# Tuning a nanobody against a CpeT-like protein

The target was a CpeT-like protein, a relative of the lyases that attach pigments to light-harvesting proteins. The site spanned several β-strands and their neighboring loops, mixing charged side chains with aromatic and aliphatic ones.

Target sequence: MNLEPQSVKSTITKFESYLLGKYNNWKQAQSYPTIFSQVCILWEKIDGGYHSCQWYRRDSRNPYREKYHKIEVIDENTVIVKNYHLDWTRHEDCDMIFTFFNNQWDGKLLGDKCIVRGNARVVSEVHLTKVGLESRDKGVDEDGNKVFGGWDLYKFVREGE

Starting nanobody sequence: QVQLVESGGGVVQPGRSLRLSCAASGFTLDSYMMGWYRQAPGKQRELVASIEPGGDYTYYADSVKGRFTISRDNSKNTMYLQMNSLKPEDTAVYYCAKDRDRDYDERGFVWGQGTQVTVSS

Predicted complex (target, then binder):
Amino acid sequence: MNLEPQSVKSTITKFESYLLGKYNNWKQAQSYPTIFSQVCILWEKIDGGYHSCQWYRRDSRNPYREKYHKIEVIDENTVIVKNYHLDWTRHEDCDMIFTFFNNQWDGKLLGDKCIVRGNARVVSEVHLTKVGLESRDKGVDEDGNKVFGGWDLYKFVREGE
Amino acid sequence: QVQLVESGGGVVQPGRSLRLSCAASGFTLDSYMMGWYRQAPGKQRELVASIEPGGDYTYYADSVKGRFTISRDNSKNTMYLQMNSLKPEDTAVYYCAKDRDRDYDERGFVWGQGTQVTVSS
């Protein structure tokens, strides 16, 4: 099915209104400090695509995740976020698919082939609302053992609202 | 500047032990996920063991589980890999890495220069 150019543009604008901005989980992390680190997230539009950056509050000079992205509209309620390394080469098999329903975008990995650190398959969820971002991710090996991460849901609020 | 310096490698007989050290400077080691990787001749670099920031969680590759132990000494800003019951197949250059916690992109890791471990009779 082919989308009209205006429908693609309006879908992108809607998705951006949920995605772009600066976020933190400080309220959650202060309530549950043994489970959650204090984290900040930035999503911003740049020339040619998007830039995302995540860092610990205690170490804002050394982001622990930094990527470039492009977004492909599939239909009015579905987009794919394509992940790139900082040299604009593709992070193969690690795209996220987001589906819009009930005033929320829900994202997960597209497929099951995103492998990092040689052996860890990434499992990820991202939920976007107008006021915040929720996420959890982990890496699991072939036997299902955790290599990294946790499955507790990080809850971020948008800054400067 | 962020730097990692490995030491403690050498030539040993099968069944013996070695302890590798990774001295970190320019950052607080306990605040980041840290890992030991190894690369044998003609093979790709592989994860051996990792330790999560501040936490109790450690991960070991199946090939070393029960024989190797990752640890750290925060007062010295140093990570260790205790390698017991060494086998010829453990022969490799061992690297420590500063992992970007929950980072999908290993290109953002900071790597040490490596230390050679050779296990031969």

All structures were computer models, and all effects on binding were predicted from them rather than measured. Residues are numbered sequentially along each chain, not by an antibody scheme. Each round mutated the best binder so far, the incumbent, and was judged against it.

## CDR3 and the strand around target Y64

Round 1 made R100→D in CDR3, which was computed to be strongly favorable. The arginine had rested against target Y64 and hydrogen-bonded to the backbone of P63. Aspartate still touched Y64 and formed hydrogen bonds with target Y56 and, through its backbone, R117. Binder D103 also gained a salt bridge to target R65. An acid plausibly suited these basic surroundings better, and the variant became the incumbent.

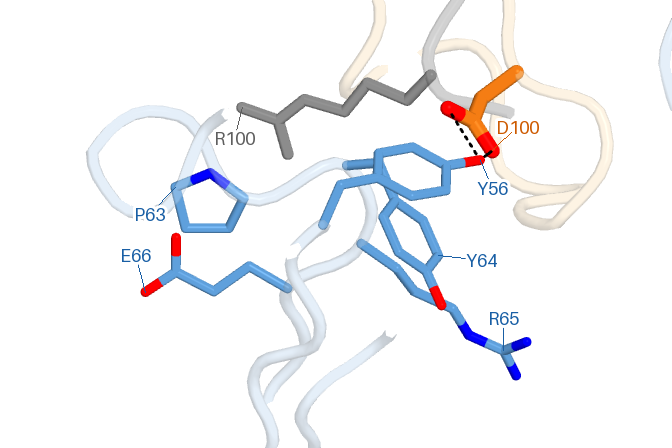
R100→D, with the old side chain gray, the new one orange, and target Y56, P63, Y64, R65 and E66 blue. Each close-up shows one of several predicted models, with close polar atoms joined by dashes; only those that persist from model to model count as bonds in the text.

Round 2 combined D103→K with R107→H, a pair computed to be strongly unfavorable. Lysine kept contact with target Y64 but gave up the salt bridge to R65. Histidine stayed against target H85 without the arginine's hydrogen bonds or its salt bridge to target D87. Either broken charge pair could have contributed.

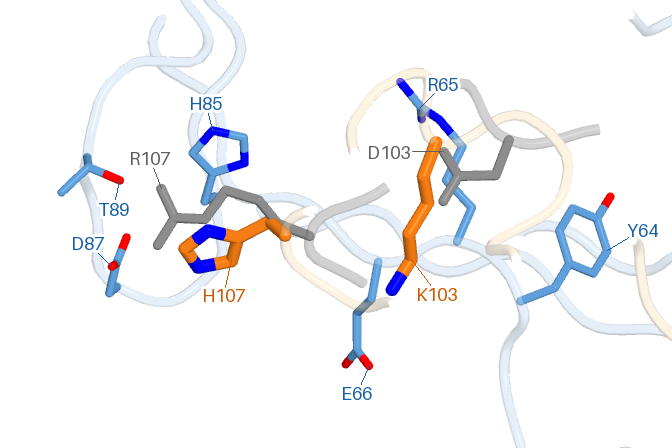
D103→K and R107→H near target Y64, R65, H85, D87 and T89.

In round 3, D101→Y was computed to be highly unfavorable. The backbone of D101 had hydrogen-bonded to that of target G149, whereas tyrosine found no lasting partner. A backbone bond can depend on the side chain beside it, and the bulky ring may have prevented a close approach.

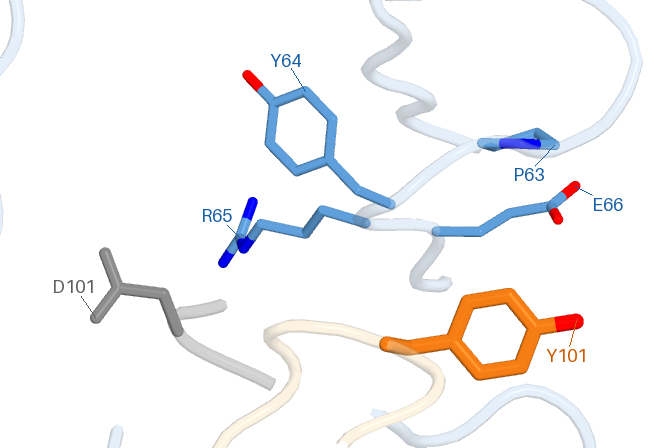
D101→Y near target P63, Y64, R65 and E66, with the old binder superimposed on the new pose.

## CDR2 and the strand around target K146

Round 4 tried Y57→D, and the computed effect was strongly unfavorable. Tyrosine had lain against target K146 and hydrogen-bonded to its backbone. Aspartate formed a salt bridge with that lysine, but binder E52 lost its own bridge to it and the binder shifted. The new charge pair seemed merely to replace an existing one, at the cost of the ring's packing.

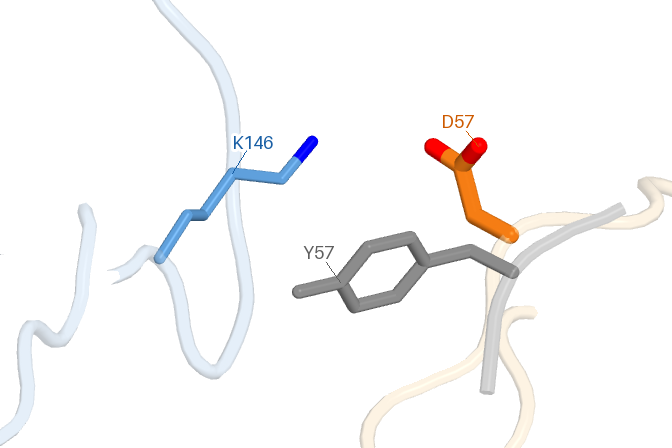
Y57→D beside target K146.

Y59→M and the CDR3 mutation E106→D came together in round 5 and were computed to be very unfavorable. Y59 had hydrogen-bonded to target N119 and D141 and leaned on K146 and V147. Methionine held none of these contacts, and the binder moved. D106 retained the bond to the backbone of target R117, though the pairing left each mutation's share unclear.

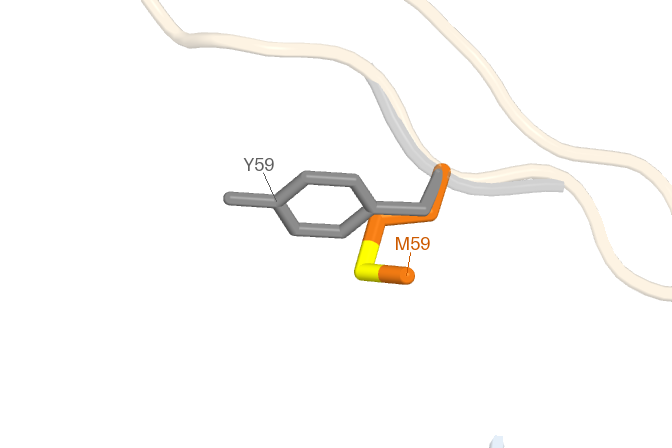
Y59→M, with the old binder superimposed on the new pose and no target residue near enough to draw.

Round 6 made Y59→R alone, which was computed to be strongly unfavorable. In an altered pose, arginine only grazed target I35, and binder M33 and Y37 lost their packing on target F148 and R117, respectively. Neither flexible replacement had reproduced the tyrosine's contacts, suggesting that its ring and hydroxyl helped position the nanobody.

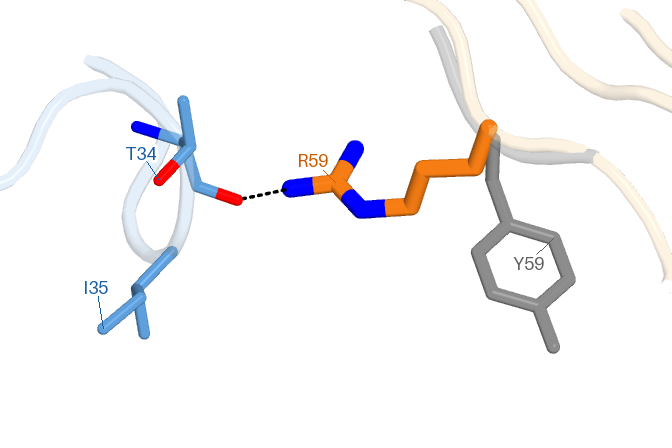
Y59→R near target T34 and I35, with the old binder superimposed on the new pose.

## The middle of CDR3 and the CDR2 flank

For D105→E in round 7, the computed effect was about neutral. Glutamate preserved the salt bridge to target K67 but lost the hydrogen bond to H85 and the contact with H91, while other contacts came and went. Charge appeared to matter more than length here. The incumbent kept D105.

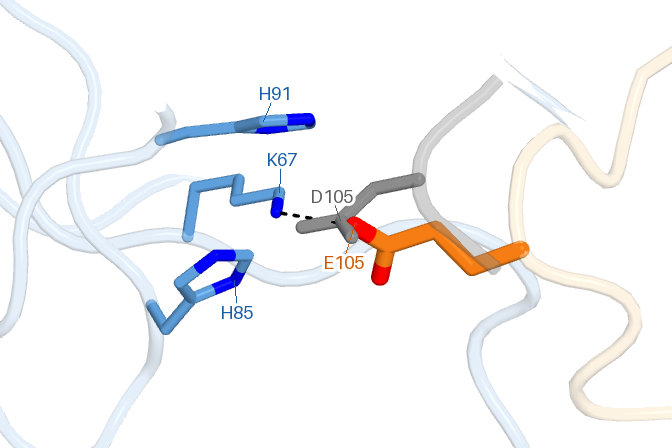
D105→E with target K67, H85 and H91.

Round 8 paired E52→Y with Y104→V and was computed to be favorable. Position 52 traded a salt bridge with target K146 for a hydrogen bond to the backbone of G149. At 104, the smaller valine kept packing against target R65, V122 and F148, left H91 and V116, and added contact with D137 and a hydrogen bond from its backbone to R117. Binder D105 also gained a salt bridge to target R65. Neither mutation could be credited alone, and both passed into the new incumbent alongside D100.

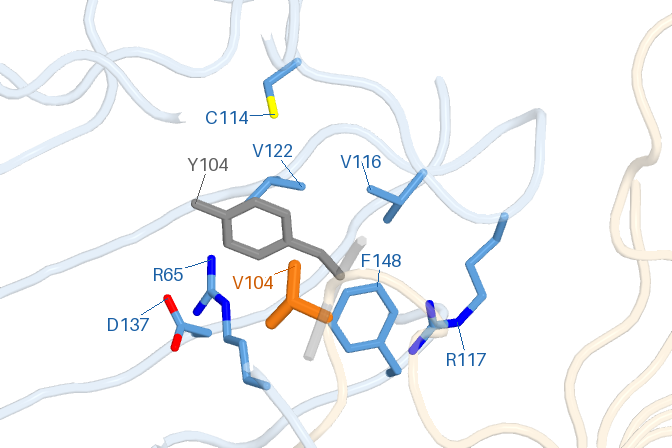
Y104→V among target R65, V116, R117, V122, D137 and F148.

R102→M with D105→Q, in round 9, was computed to be highly unfavorable. Methionine still packed against target Y64 and Y154 but lacked the arginine's hydrogen bonds to Q54 and Y64. Glutamine hydrogen-bonded to target K67, H85 and H91 in place of salt bridges to R65 and K67. The neutral side chains made contacts, but apparently could not make up for those lost.

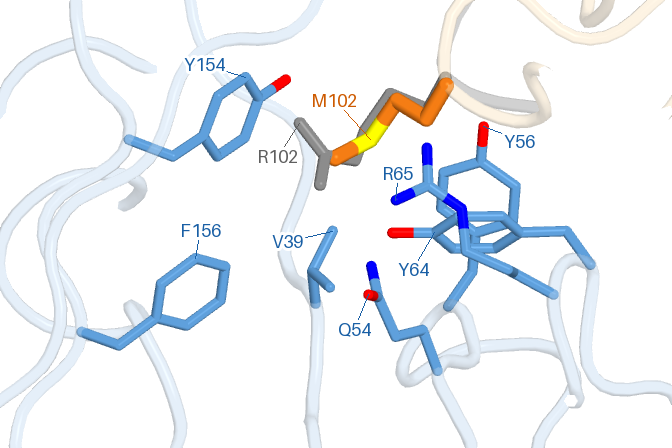
R102→M with target V39, Q54, Y56, Y64, R65 and Y154.

Round 10 introduced Y52→A with the reversion V104→Y, and the computed result was unfavorable. Alanine lost the bond to target G149 and made no stable contact. The restored tyrosine reached target H91 and V116 again but lacked valine's backbone bond to R117. Losses at either position might have explained the decline.

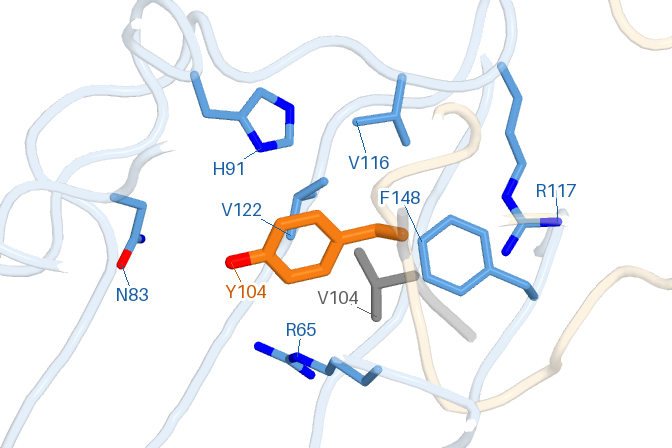
V104→Y among target R65, H91, V116, R117, V122 and F148.

In round 11, the single mutation R102→Y was computed to be strongly unfavorable. Arginine had lain among target Y56, Y64 and Y154 while hydrogen-bonding to Q54 and Y64. Tyrosine settled against target R65 and D137 instead. Aromatic rings often accommodate a flat, positive guanidinium group, which may be why arginine fitted this patch of an otherwise rather basic site.

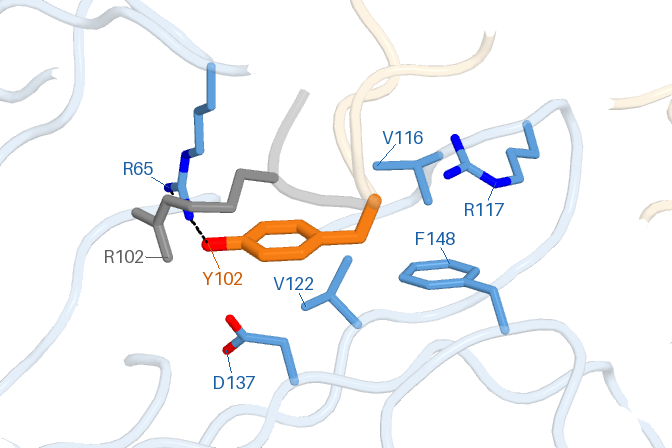
R102→Y near target R65, V122, D137 and F148, with the old binder superimposed on the new pose.

Round 12 joined Y57→D to V104→Y and was computed to make little difference, so the incumbent stayed. Aspartate lost hold of target K146, while Y104 hydrogen-bonded to target R65 and spread onto H91 and V116. The contacts did not clearly explain why Y57→D had cost so much more in round 4, although the acidic E52 had since been replaced. Comparison with round 10 hinted that Y52 mattered more than V104, without isolating it.

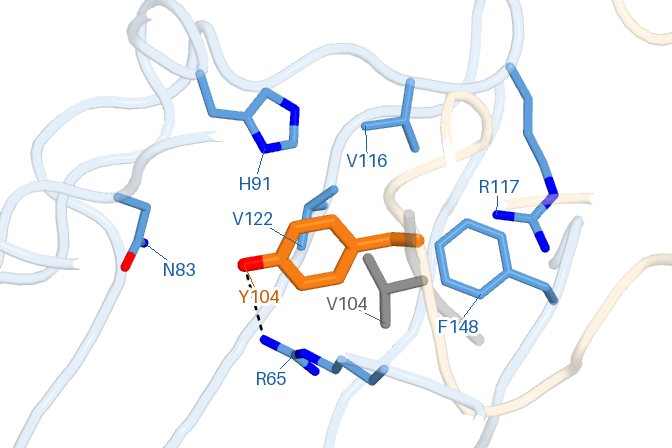
V104→Y beside target R65, N83, H91, V116, V122 and F148.

## CDR3 between target G149, K67 and R117

Round 13 made D101→S and D105→S, together computed to be very unfavorable. S101 still touched target G149 but no longer hydrogen-bonded to its backbone. S105 only brushed target H91, and the salt bridges to R65 and K67 disappeared. Short, neutral serine probably could not stand in for the carboxylate at one or both positions.

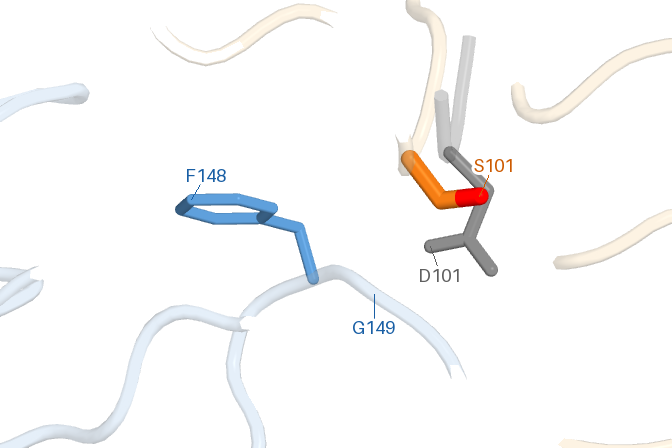
D101→S beside target F148 and G149.

E106→R and F109→Q followed in round 14, with a strongly unfavorable computed outcome. Both original residues had rested against target R117, and E106 had formed a salt bridge with it. The variant could not be placed reliably, so its contacts were unknown. Repulsion between arginines and loss of the aromatic ring were only possible explanations.

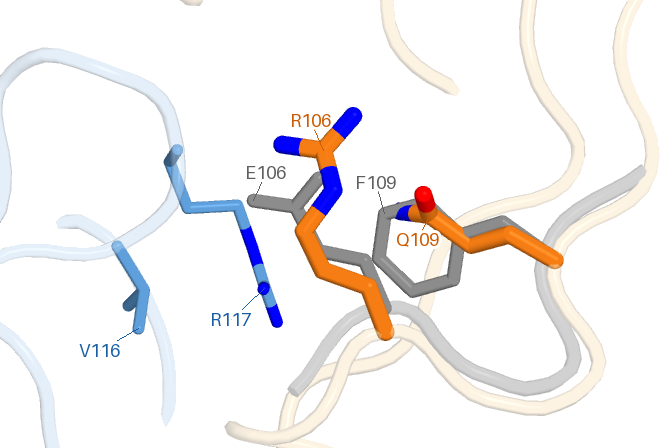
E106→R and F109→Q near target V116 and R117, with the variant superimposed on the earlier design's pose.

Round 15 tested D100→S, which was computed to be unfavorable. Serine gave up the aspartate's hydrogen bond and packing with target Y56, bonding instead through its backbone to target R117. Read with round 1, this suggested that aspartate contributed something of its own beyond removing an arginine.

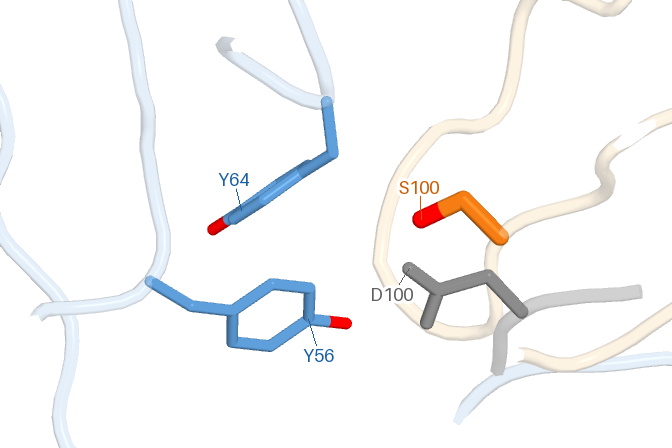
D100→S with target Y56 and Y64.

In round 16, S50→I in CDR2 accompanied D101→H, and the pair was computed to be highly unfavorable. Isoleucine packed against target V147, which serine had scarcely reached. Histidine remained beside target G149 but lost the hydrogen bond, and binder L47 lost its backbone bond to target R117. The added bulk at either position may have disturbed the fit.

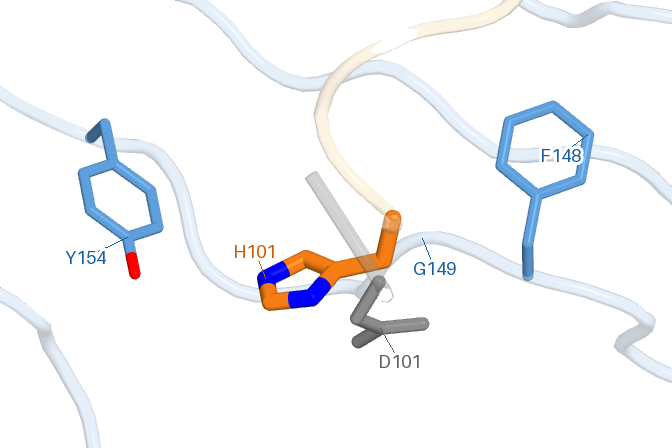
D101→H near target F148, G149 and Y154.

The combination of D101→H and D105→W in round 17 was computed to be strongly unfavorable. It removed the carboxylates that had engaged target G149, R65 and K67. No trustworthy arrangement of the complex emerged, so lost charge and crowding by tryptophan remained conjectures.

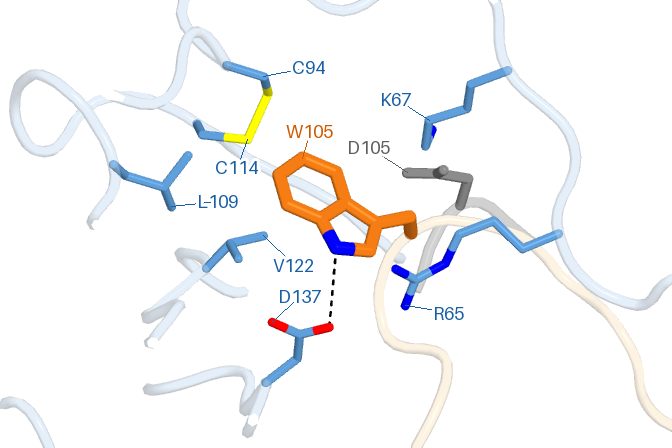
D105→W with target R65, K67, C94, L109, C114, V122 and D137.

Round 18 made E106→D by itself, and its computed effect was unfavorable. Aspartate still lay against target R117 and hydrogen-bonded to its backbone, but the salt bridge was gone. Glutamate's extra methylene probably supplied the necessary reach. Length thus seemed to matter here, whereas position 105 had accepted either acid.

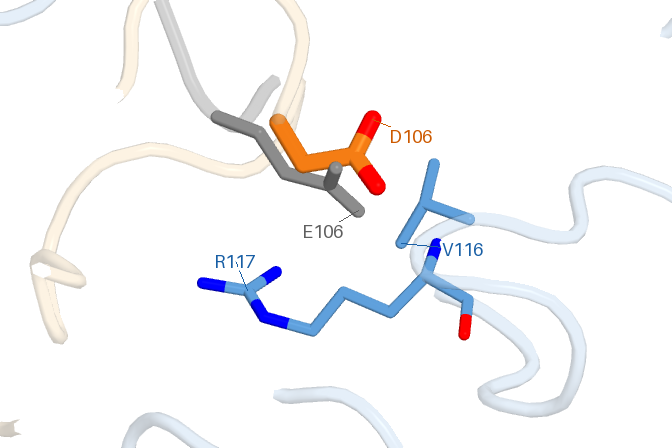
E106→D beside target V116 and R117.

## The whole interface

The best design was the incumbent from round 8, carrying E52→Y, R100→D and Y104→V. Relative to the start, these mutations were together computed to be strongly favorable, and the interface was modelled with confidence.

Final nanobody sequence: QVQLVESGGGVVQPGRSLRLSCAASGFTLDSYMMGWYRQAPGKQRELVASIYPGGDYTYYADSVKGRFTISRDNSKNTMYLQMNSLKPEDTAVYYCAKDDDRDVDERGFVWGQGTQVTVSS

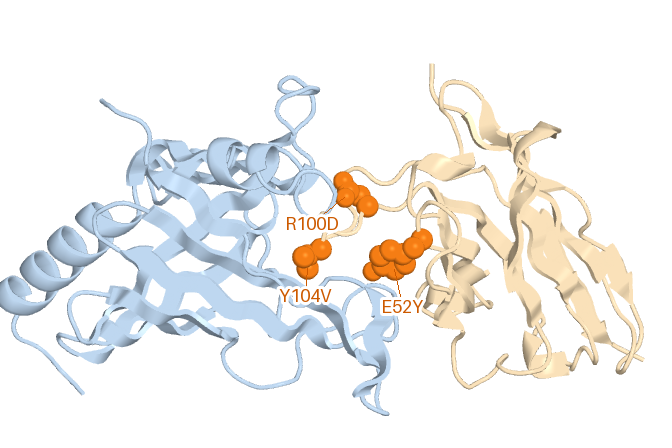
The final complex, with the target pale blue, the binder pale orange and the side chains that differ from the start as orange spheres.

The predictions favored a largely acidic CDR3 with each charge well placed: aspartate at 100 against target Y56, aspartate at 101 by target G149, either acid at 105 for target K67, and glutamate at 106 to reach target R117. Position 102 was an exception, where arginine suited the target's cluster of tyrosines. Position 104 packed against target V122 and F148 as either valine or tyrosine. Binder D103, R107 and F109 also looked worth keeping, though they were changed only in pairs.

In CDR2, the predictions favored tyrosine at 59 against target D141 and V147 and, less certainly, at 52 by target G149. The value of binder Y57 beside target K146 depended on the surrounding sequence. The changes to avoid were making the CDR3 acids neutral or basic, adding bulk at 101, replacing R102, shortening E106 and exchanging Y59 for a flexible side chain.